# Side-chain changes in a nanobody designed against a PqqD family protein

The target was a PqqD family protein from a Deltaproteobacteria bacterium.

Target sequence: MRDPPERRNPVKQECERFSPDTIVQATPGKTFSAVEDEVVILDLEKGTYFALDEVGRFVWERLQAPKGVEELEAAILETYEVEPDVCRNDLLELLADLDRQGLIEIVE

Starting nanobody, numbered sequentially along the chain: QVQLVESGGGLVQPGGRLRLSCAASGFTLPILLMQWYRQSPGTERELVAAITIEAGTTDYGDSVKGRFTISRDNAKTTVYLEMNSLKPEDTATYYCSALTLEGRYWGRGTQVTVSS

This is the structural model for those sequences.
Amino acid sequence: MRDPPERRNPVKQECERFSPDTIVQATPGKTFSAVEDEVVILDLEKGTYFALDEVGRFVWERLQAPKGVEELEAAILETYEVEPDVCRNDLLELLADLDRQGLIEIVE
Amino acid sequence: QVQLVESGGGLVQPGGRLRLSCAASGFTLPILLMQWYRQSPGTERELVAAITIEAGTTDYGDSVKGRFTISRDNAKTTVYLEMNSLKPEDTATYYCSALTLEGRYWGRGTQVTVSS
Repeated sequence: MRDPPERRNPVKQECERFSPDTIVQATPGKTFSAVEDEVVILDLEKGTYFALDEVGRFVWERLQAPKGVEELEAAILETYEVEPDVCRNDLLELLADLDRQGLIEIVE
Repeated sequence: QVQLVESGGGLVQPGGRLRLSCAASGFTLPILLMQWYRQSPGTERELVAAITIEAGTTDYGDSVKGRFTISRDNAKTTVYLEMNSLKPEDTATYYCSALTLEGRYWGRGTQVTVSS
């Protein structure tokens, strides 16, 4: 009787679209809910979700307004104990993943 | 154990109204979303209404917009479907579902029959 929910899978990708000066934001009108330290972005029609861990939630919450990639990186480094190169690579991977899912957009 | 129990179905004349309830119990994880689906014999299961449990954000199938209203109680363990201006094509088994991080759960359904 139970169907498993859709979950985000790690993907490898090229981060060609995102430079430090790129401005991104969450696609307007997405419904999401906080669950402990995470956030789930809900598809009410399909009854599925896309989940983000604590750092992903931190980024998602800031993307409710347009933010620069460099700005996001700096905010993560100020909040979490992580190496700058790891932070940059992980952030670019997250943004590419969200972009592929239609959950963010680049603001020109 | 997880349970979703629908109630409130029955026989009603066209233009009538009914209120369905779905009581959730036994969940160890937060329920994110509850939905009503319906299905007639020989058809695919159709979304009727959805509500996010914390925020109360709603969505409706096109065929029921303006006639049906989904809501939840203050304890957020029961959802309701208020069904107004019922038509014969609303005849179906109505199923409740709940979405958690462990998966989606279904109730056994309650029959709604709209006939003169």

All structures and outcomes described here came from computational prediction, not from measurement.

## 1. Leu101Trp + Tyr105Trp

The starting nanobody served as the first template, meaning the best design so far. In its CDR3, Leu101 packed against target Tyr49 and hydrogen-bonded to it through the backbone, while Tyr105 lay against target Arg2 and hydrogen-bonded to it. Upon Leu101Trp + Tyr105Trp, the complex was predicted to form less readily, and the template was kept. The candidate could not be placed reliably on the target. Tryptophan may have been too bulky beside Tyr49, but the two changes were not separated.

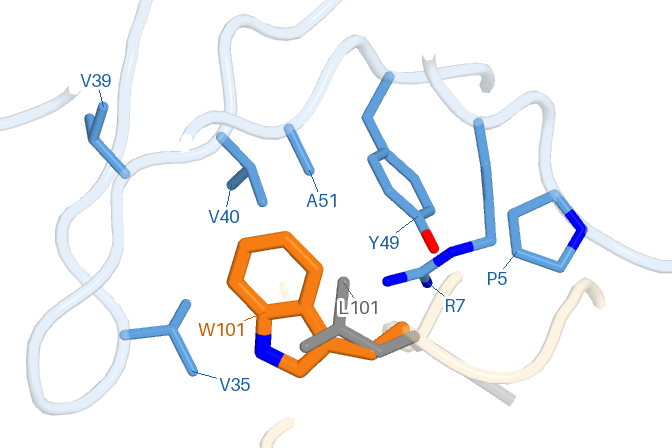
Leu101Trp near target Val35, Val40 and Tyr49, overlaid on the template's pose, with the old side chain gray, the new one orange and target residues blue. These views use one predicted model apiece and draw its polar contacts as dashes; the discussion ignores those that don't recur across predictions.

## 2. Leu99Ile

Leu99 of CDR3 rested on the target strand spanning Gly47, Thr48 and Tyr49. Leu99Ile, when placed in the template, left predicted binding about where it was and was not adopted. Isoleucine, which branches closer to the backbone, touched only Tyr49, suggesting that this hydrophobic contact was sufficient.

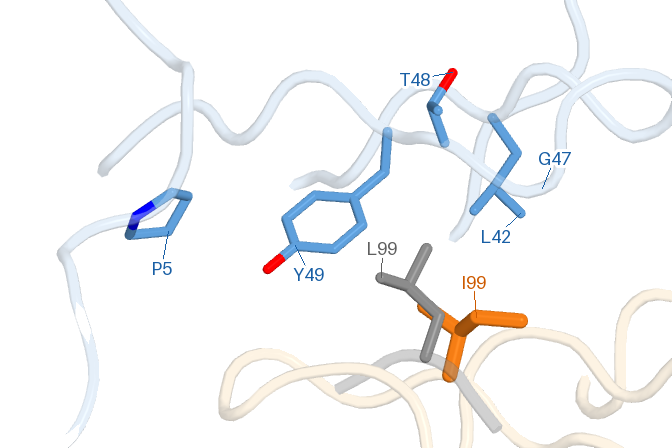
Leu99Ile beside target Gly47, Thr48 and Tyr49.

## 3. Glu54Asn + Thr57Asp

In CDR2, Glu54 grazed target Ser33, and Thr57 made only faint contact with target Thr31 and Leu44. Glu54Asn + Thr57Asp probably made little difference to modelled binding, so the template stayed. Asn54 remained marginal, whereas Asp57 packed and hydrogen-bonded against Thr31. At the rim of an interface, such a bond may only replace one with water.

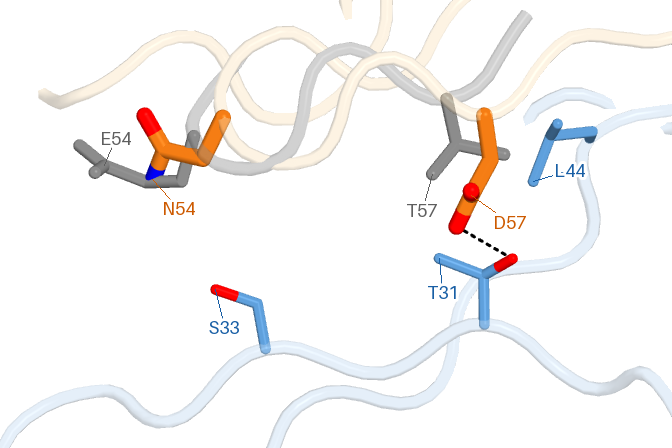
Thr57Asp and Glu54Asn near target Thr31, Ser33 and Leu44.

## 4. Leu101Gly

This change removed the CDR3 side chain that covered target Tyr49. The modelled interface after Leu101Gly was far less stable, and the candidate was dropped. No dependable binding geometry emerged. Glycine can still make backbone hydrogen bonds, so lost hydrophobic packing or a more flexible loop was the likelier cause.

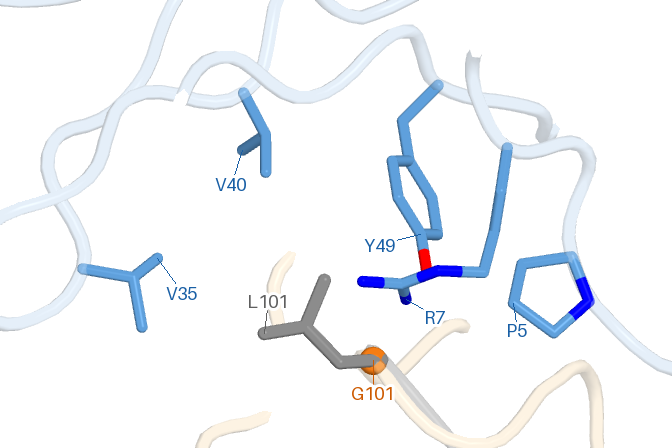
Leu101Gly, overlaid on the template's pose, near target Val35, Val40 and Tyr49.

## 5. Leu33Gly

Leu33 of CDR1 sat against target Leu44 and Gly47. Once Leu33Gly was made, the predicted interaction was severely undermined, and the template was retained. The nanobody's position on the target became uncertain. Because target Gly47 has no side chain, the leucine presumably filled the space above it while also shielding Leu44, and glycine could do neither.

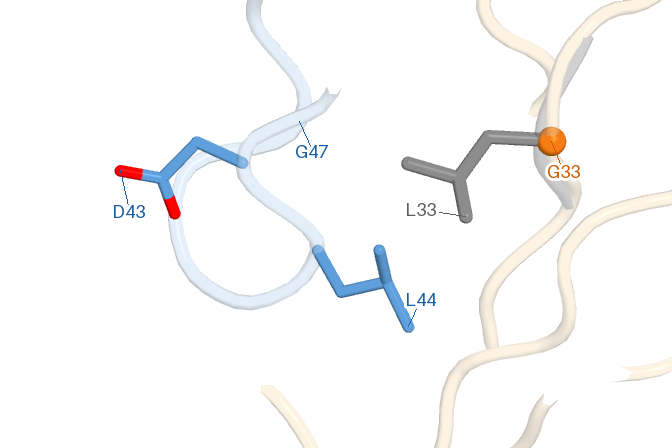
Leu33Gly, overlaid on the template's pose, beside target Asp43, Leu44 and Gly47.

## 6. Gly103Glu + Tyr105Leu

Gly103 of CDR3 brushed the target's N-terminal stretch from Arg2 to Pro5, and Tyr105 packed and hydrogen-bonded against Arg2. Incorporating Gly103Glu + Tyr105Leu was not expected to alter affinity appreciably, and the pair was not kept. Neither new residue held a consistent contact, and binder Leu32 lost its packing on target Val40. The Arg2 contacts therefore appeared dispensable, perhaps because the target's terminus is mobile.

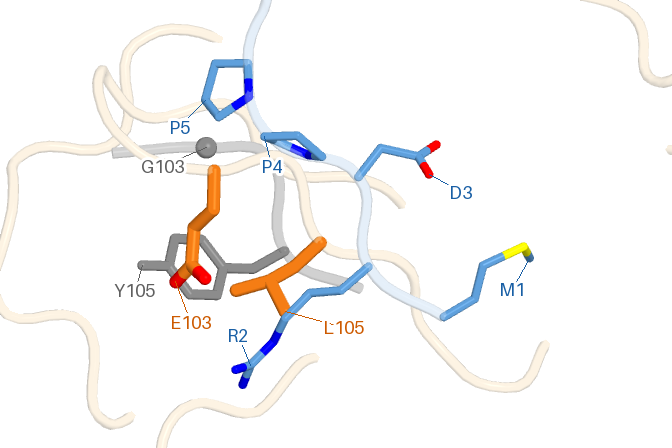
Gly103Glu and Tyr105Leu near target residues Met1 to Pro5.

## 7. Gln35Thr + Thr52Ile

Gln35 of CDR1 hydrogen-bonded to the backbone of target Leu44, and Thr52 of CDR2 packed against the same residue. Upon Gln35Thr + Thr52Ile, the complex was computed to form less readily, leaving the template in place. The binding mode was unresolved. Threonine may have been too short to replace the glutamine's bond, or isoleucine too large beside Leu44, and neither was tested alone.

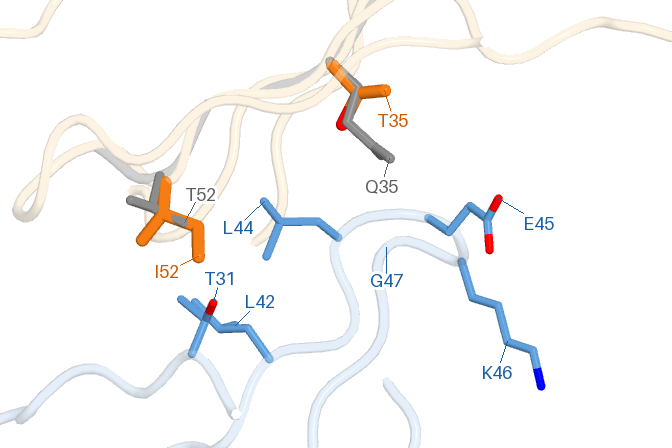
Thr52Ile and Gln35Thr, overlaid on the template's pose, near target Thr31, Leu42, Leu44 and Glu45.

## 8. Leu32Met + Gly103Asn

Leu32 of CDR1 packed on the target strand residues Val40 and Leu42, while Gly103 only skimmed the target's N-terminus. Leu32Met + Gly103Asn, when placed in the template, shifted predicted binding unfavorably and was discarded. No trustworthy arrangement of the complex was obtained. Flexible methionine may have fitted the hydrophobic patch less snugly than leucine, although a contribution from Asn103 could not be excluded.

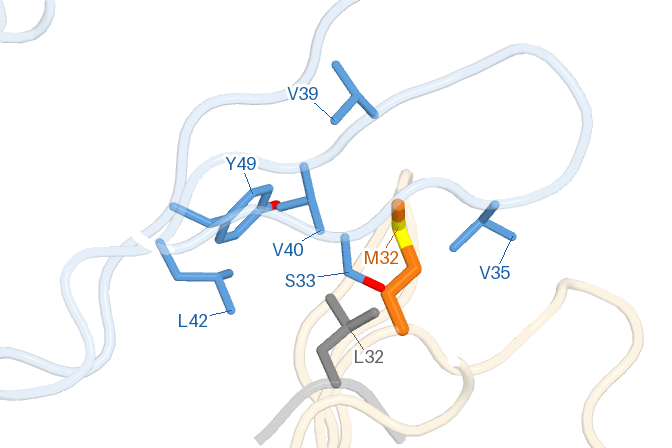
Leu32Met near target Val35, Val40, Leu42 and Tyr49.

## 9. Gly103Met

Here Gly103, with its glancing contact to target Arg2 through Pro5, was replaced alone. Gly103Met probably made no real difference to predicted binding and was not carried forward. Like glutamate before it, methionine found no lasting partner on the target, suggesting that this position lay outside the core of the interface.

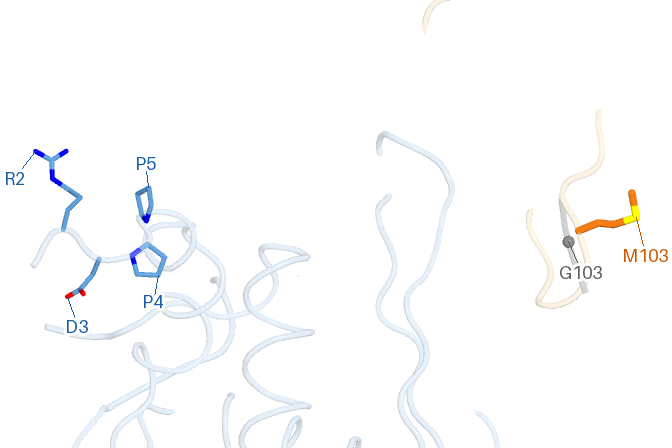
Gly103Met near target Arg2, Asp3, Pro4 and Pro5.

## 10. Leu101Tyr + Arg104Tyr

Leu101 lay on target Tyr49. Arg104, also in CDR3, formed a backbone-to-backbone hydrogen bond with target Asp3 and bonded to the backbone of target Lys46. The computed interface after Leu101Tyr + Arg104Tyr was much less stable, so the template stood. The placement of the nanobody was unreliable. A ring at 101 may have crowded Tyr49, and the positive charge at 104 was also gone, so either change could have been responsible.

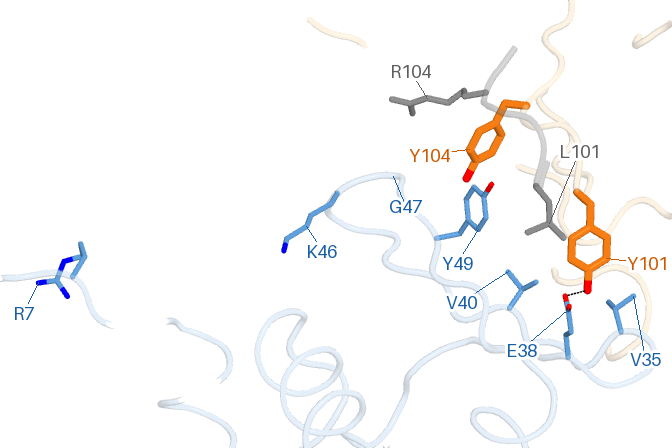
Leu101Tyr and Arg104Tyr near target Val35, Val40, Lys46 and Tyr49.

## 11. Leu101Phe + Arg104Ile

The same two CDR3 residues, which engaged target Tyr49, Asp3 and Lys46, were replaced with purely hydrophobic ones. Once Leu101Phe + Arg104Ile was made, the modelled interaction was greatly weakened, and the candidate was set aside. Again no well-defined complex resulted. Hydrophobicity alone seemed insufficient at these positions, though the pairing obscured whether shape at 101 or charge at 104 mattered more.

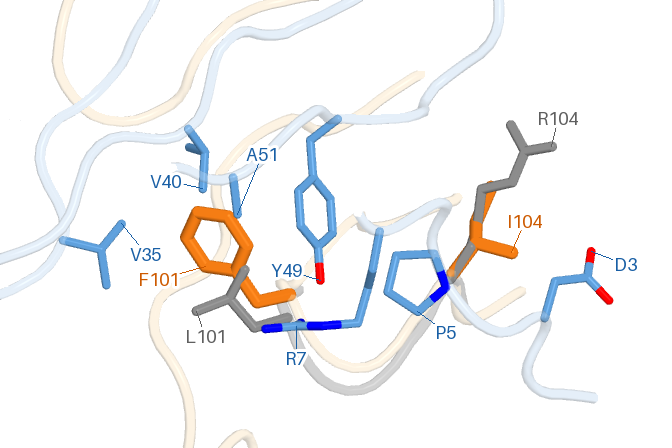
Leu101Phe and Arg104Ile, overlaid on the template's pose, near target Asp3, Pro5, Val40 and Tyr49.

## 12. Asp59Ile

Asp59 of CDR2 packed against Leu44, in a loop of the target. Incorporating Asp59Ile was predicted to boost affinity, and this candidate became the template. Ile59 packed on both Leu44 and the neighboring Glu45. The gain plausibly came from giving the leucine a nonpolar partner and removing a negative charge near the glutamate.

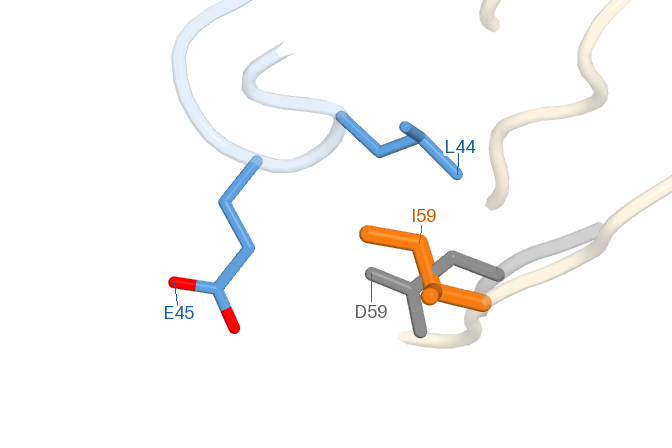
Asp59Ile beside target Leu44 and Glu45.

## 13. Leu33Asn

In the new template, binder Leu33 still covered target Leu44 and Gly47. Upon Leu33Asn, the complex was predicted to form far less readily, and the change was rejected. The model offered no credible docking position. Asparagine approaches leucine in shape but is polar, so this result and that for glycine pointed to a need for nonpolar bulk.

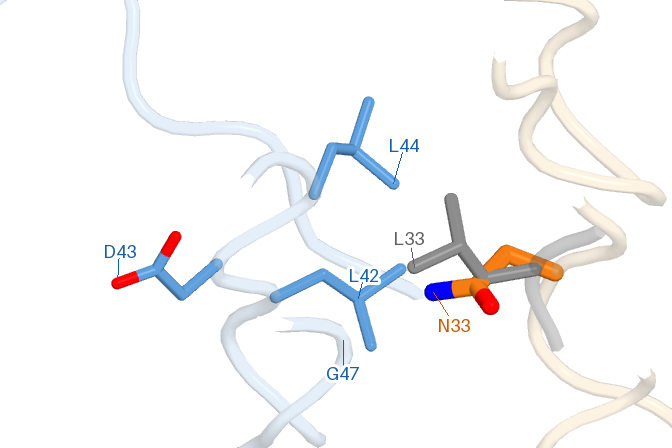
Leu33Asn near target Leu42, Asp43, Leu44 and Gly47.

## 14. Leu32Gln

Binder Leu32 occupied the patch formed by target Val40 and Leu42. Leu32Gln, when placed in the template, shifted computed binding sharply for the worse and was not retained. The orientation of the nanobody was left in doubt. An amide pressed against these aliphatic side chains would probably shed water without gaining hydrogen bonds in return.

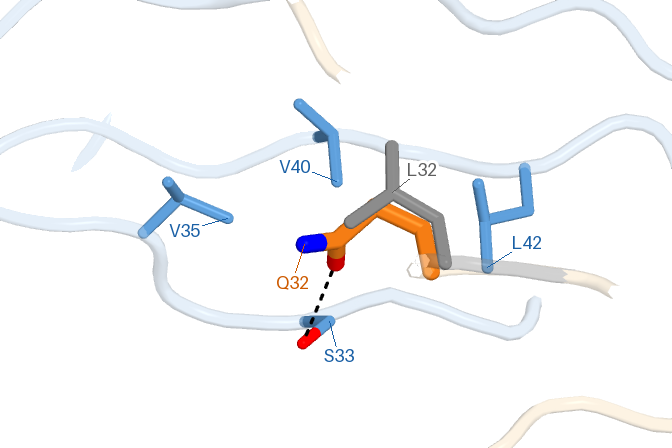
Leu32Gln near target Ser33, Val35, Val40 and Leu42.

## 15. Leu101Glu

In this template, Leu101 packed on target Val35 as well as Tyr49, and kept its backbone bond to the latter. Leu101Glu probably impaired modelled binding to a large degree, and the template was unchanged. No convincing complex was found. A carboxylate likely suited this hydrophobic surface poorly, particularly with target Glu38 nearby. Taken together, the changes at 101 suggested a preference for a medium-sized aliphatic side chain.

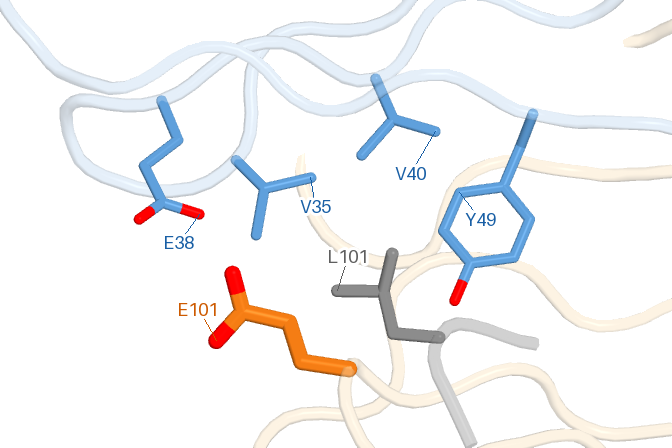
Leu101Glu near target Val35, Glu38, Val40 and Tyr49.

## 16. Arg104Asp

Binder Arg104 hydrogen-bonded to the backbone of target Lys46 in this template. The predicted interface after Arg104Asp was far less stable, so arginine was kept. The candidate could not be positioned with any certainty. Aspartate is much shorter and reverses the charge, which may have been unfavorable near a target loop flanked by Asp43 and Glu45.

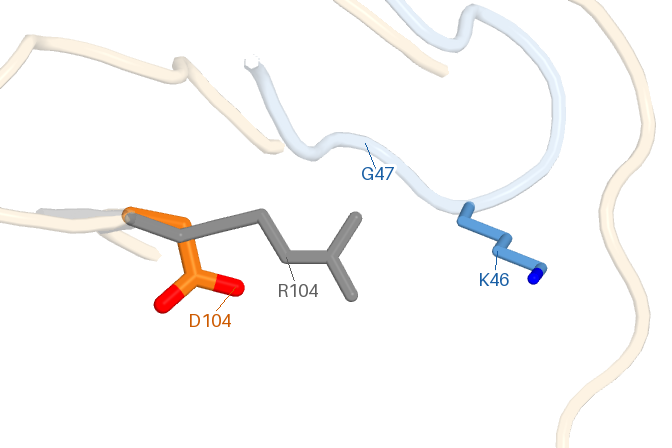
Arg104Asp, overlaid on the template's pose, near target Lys46 and Gly47.

## 17. Leu29Phe + Thr52Ala

Leu29 of CDR1 had no persistent contact with the target, while Thr52 of CDR2 now packed on target Thr31, Leu42 and Leu44. Once Leu29Phe + Thr52Ala was made, the predicted interaction was greatly strengthened, and the candidate became the template. Phe29 also stayed clear of the target, and Ala52 touched only Leu44. Elsewhere, binder Leu32 gained packing on target Tyr49 and binder Ala50 regained it on Leu44, while the hydrogen bonds from Leu101 to Tyr49 and from Arg104 to Lys46 disappeared.

The smaller residue at 52 may have let the hydrophobic surfaces settle together, consistent with the poorer result for the pair containing Thr52Ile. Phe29 might instead have reshaped CDR1 from within, so neither change could be credited alone.

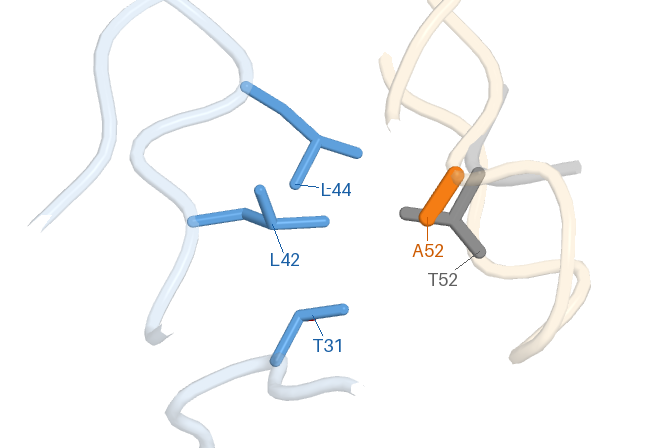
Thr52Ala near target Thr31, Leu42 and Leu44.

## The final design

The best design carried Leu29Phe + Thr52Ala + Asp59Ile. It was predicted to bind far better than the starting nanobody, although confidence in its interface was only moderate.

Final sequence: QVQLVESGGGLVQPGGRLRLSCAASGFTFPILLMQWYRQSPGTERELVAAIAIEAGTTIYGDSVKGRFTISRDNAKTTVYLEMNSLKPEDTATYYCSALTLEGRYWGRGTQVTVSS

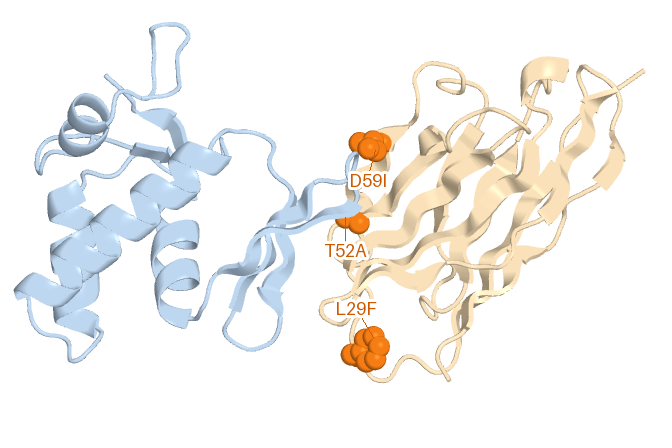
The final complex, with the target pale blue, the nanobody pale orange and the side chains that differ from the start as orange spheres.

## What the predictions favored

The predictions favored close nonpolar packing on two adjoining parts of the target. Around target Leu44, the binder supplied Leu33, Ala50, Ala52, Thr57 and Ile59, with Gln35 bonding to the Leu44 backbone and Ile59 and framework Leu47 resting on Glu45. Isoleucine was preferred to aspartate at 59. A small residue at 52 and phenylalanine at 29 were supported only as a pair.

On the target's strands, binder Leu32 covered Val40, Leu42 and Tyr49, and binder Leu99 and Leu101 also packed on Tyr49. Leucine fared best of the residues tried at 32, 33 and 101, while 99 tolerated isoleucine. Arginine was preferred at 104, although its hydrogen bond was absent from the best design, so the contacts did not fully explain that preference.

The predictions argued against polar residues at 32 and 33, glycine at 33 or 101, and negative charge at 101 or 104. Aromatic rings at 101 also fared poorly, but were only tested alongside other changes. Changes at the rim positions 54, 57, 103 and 105 brought no predicted gain, even when they added a hydrogen bond.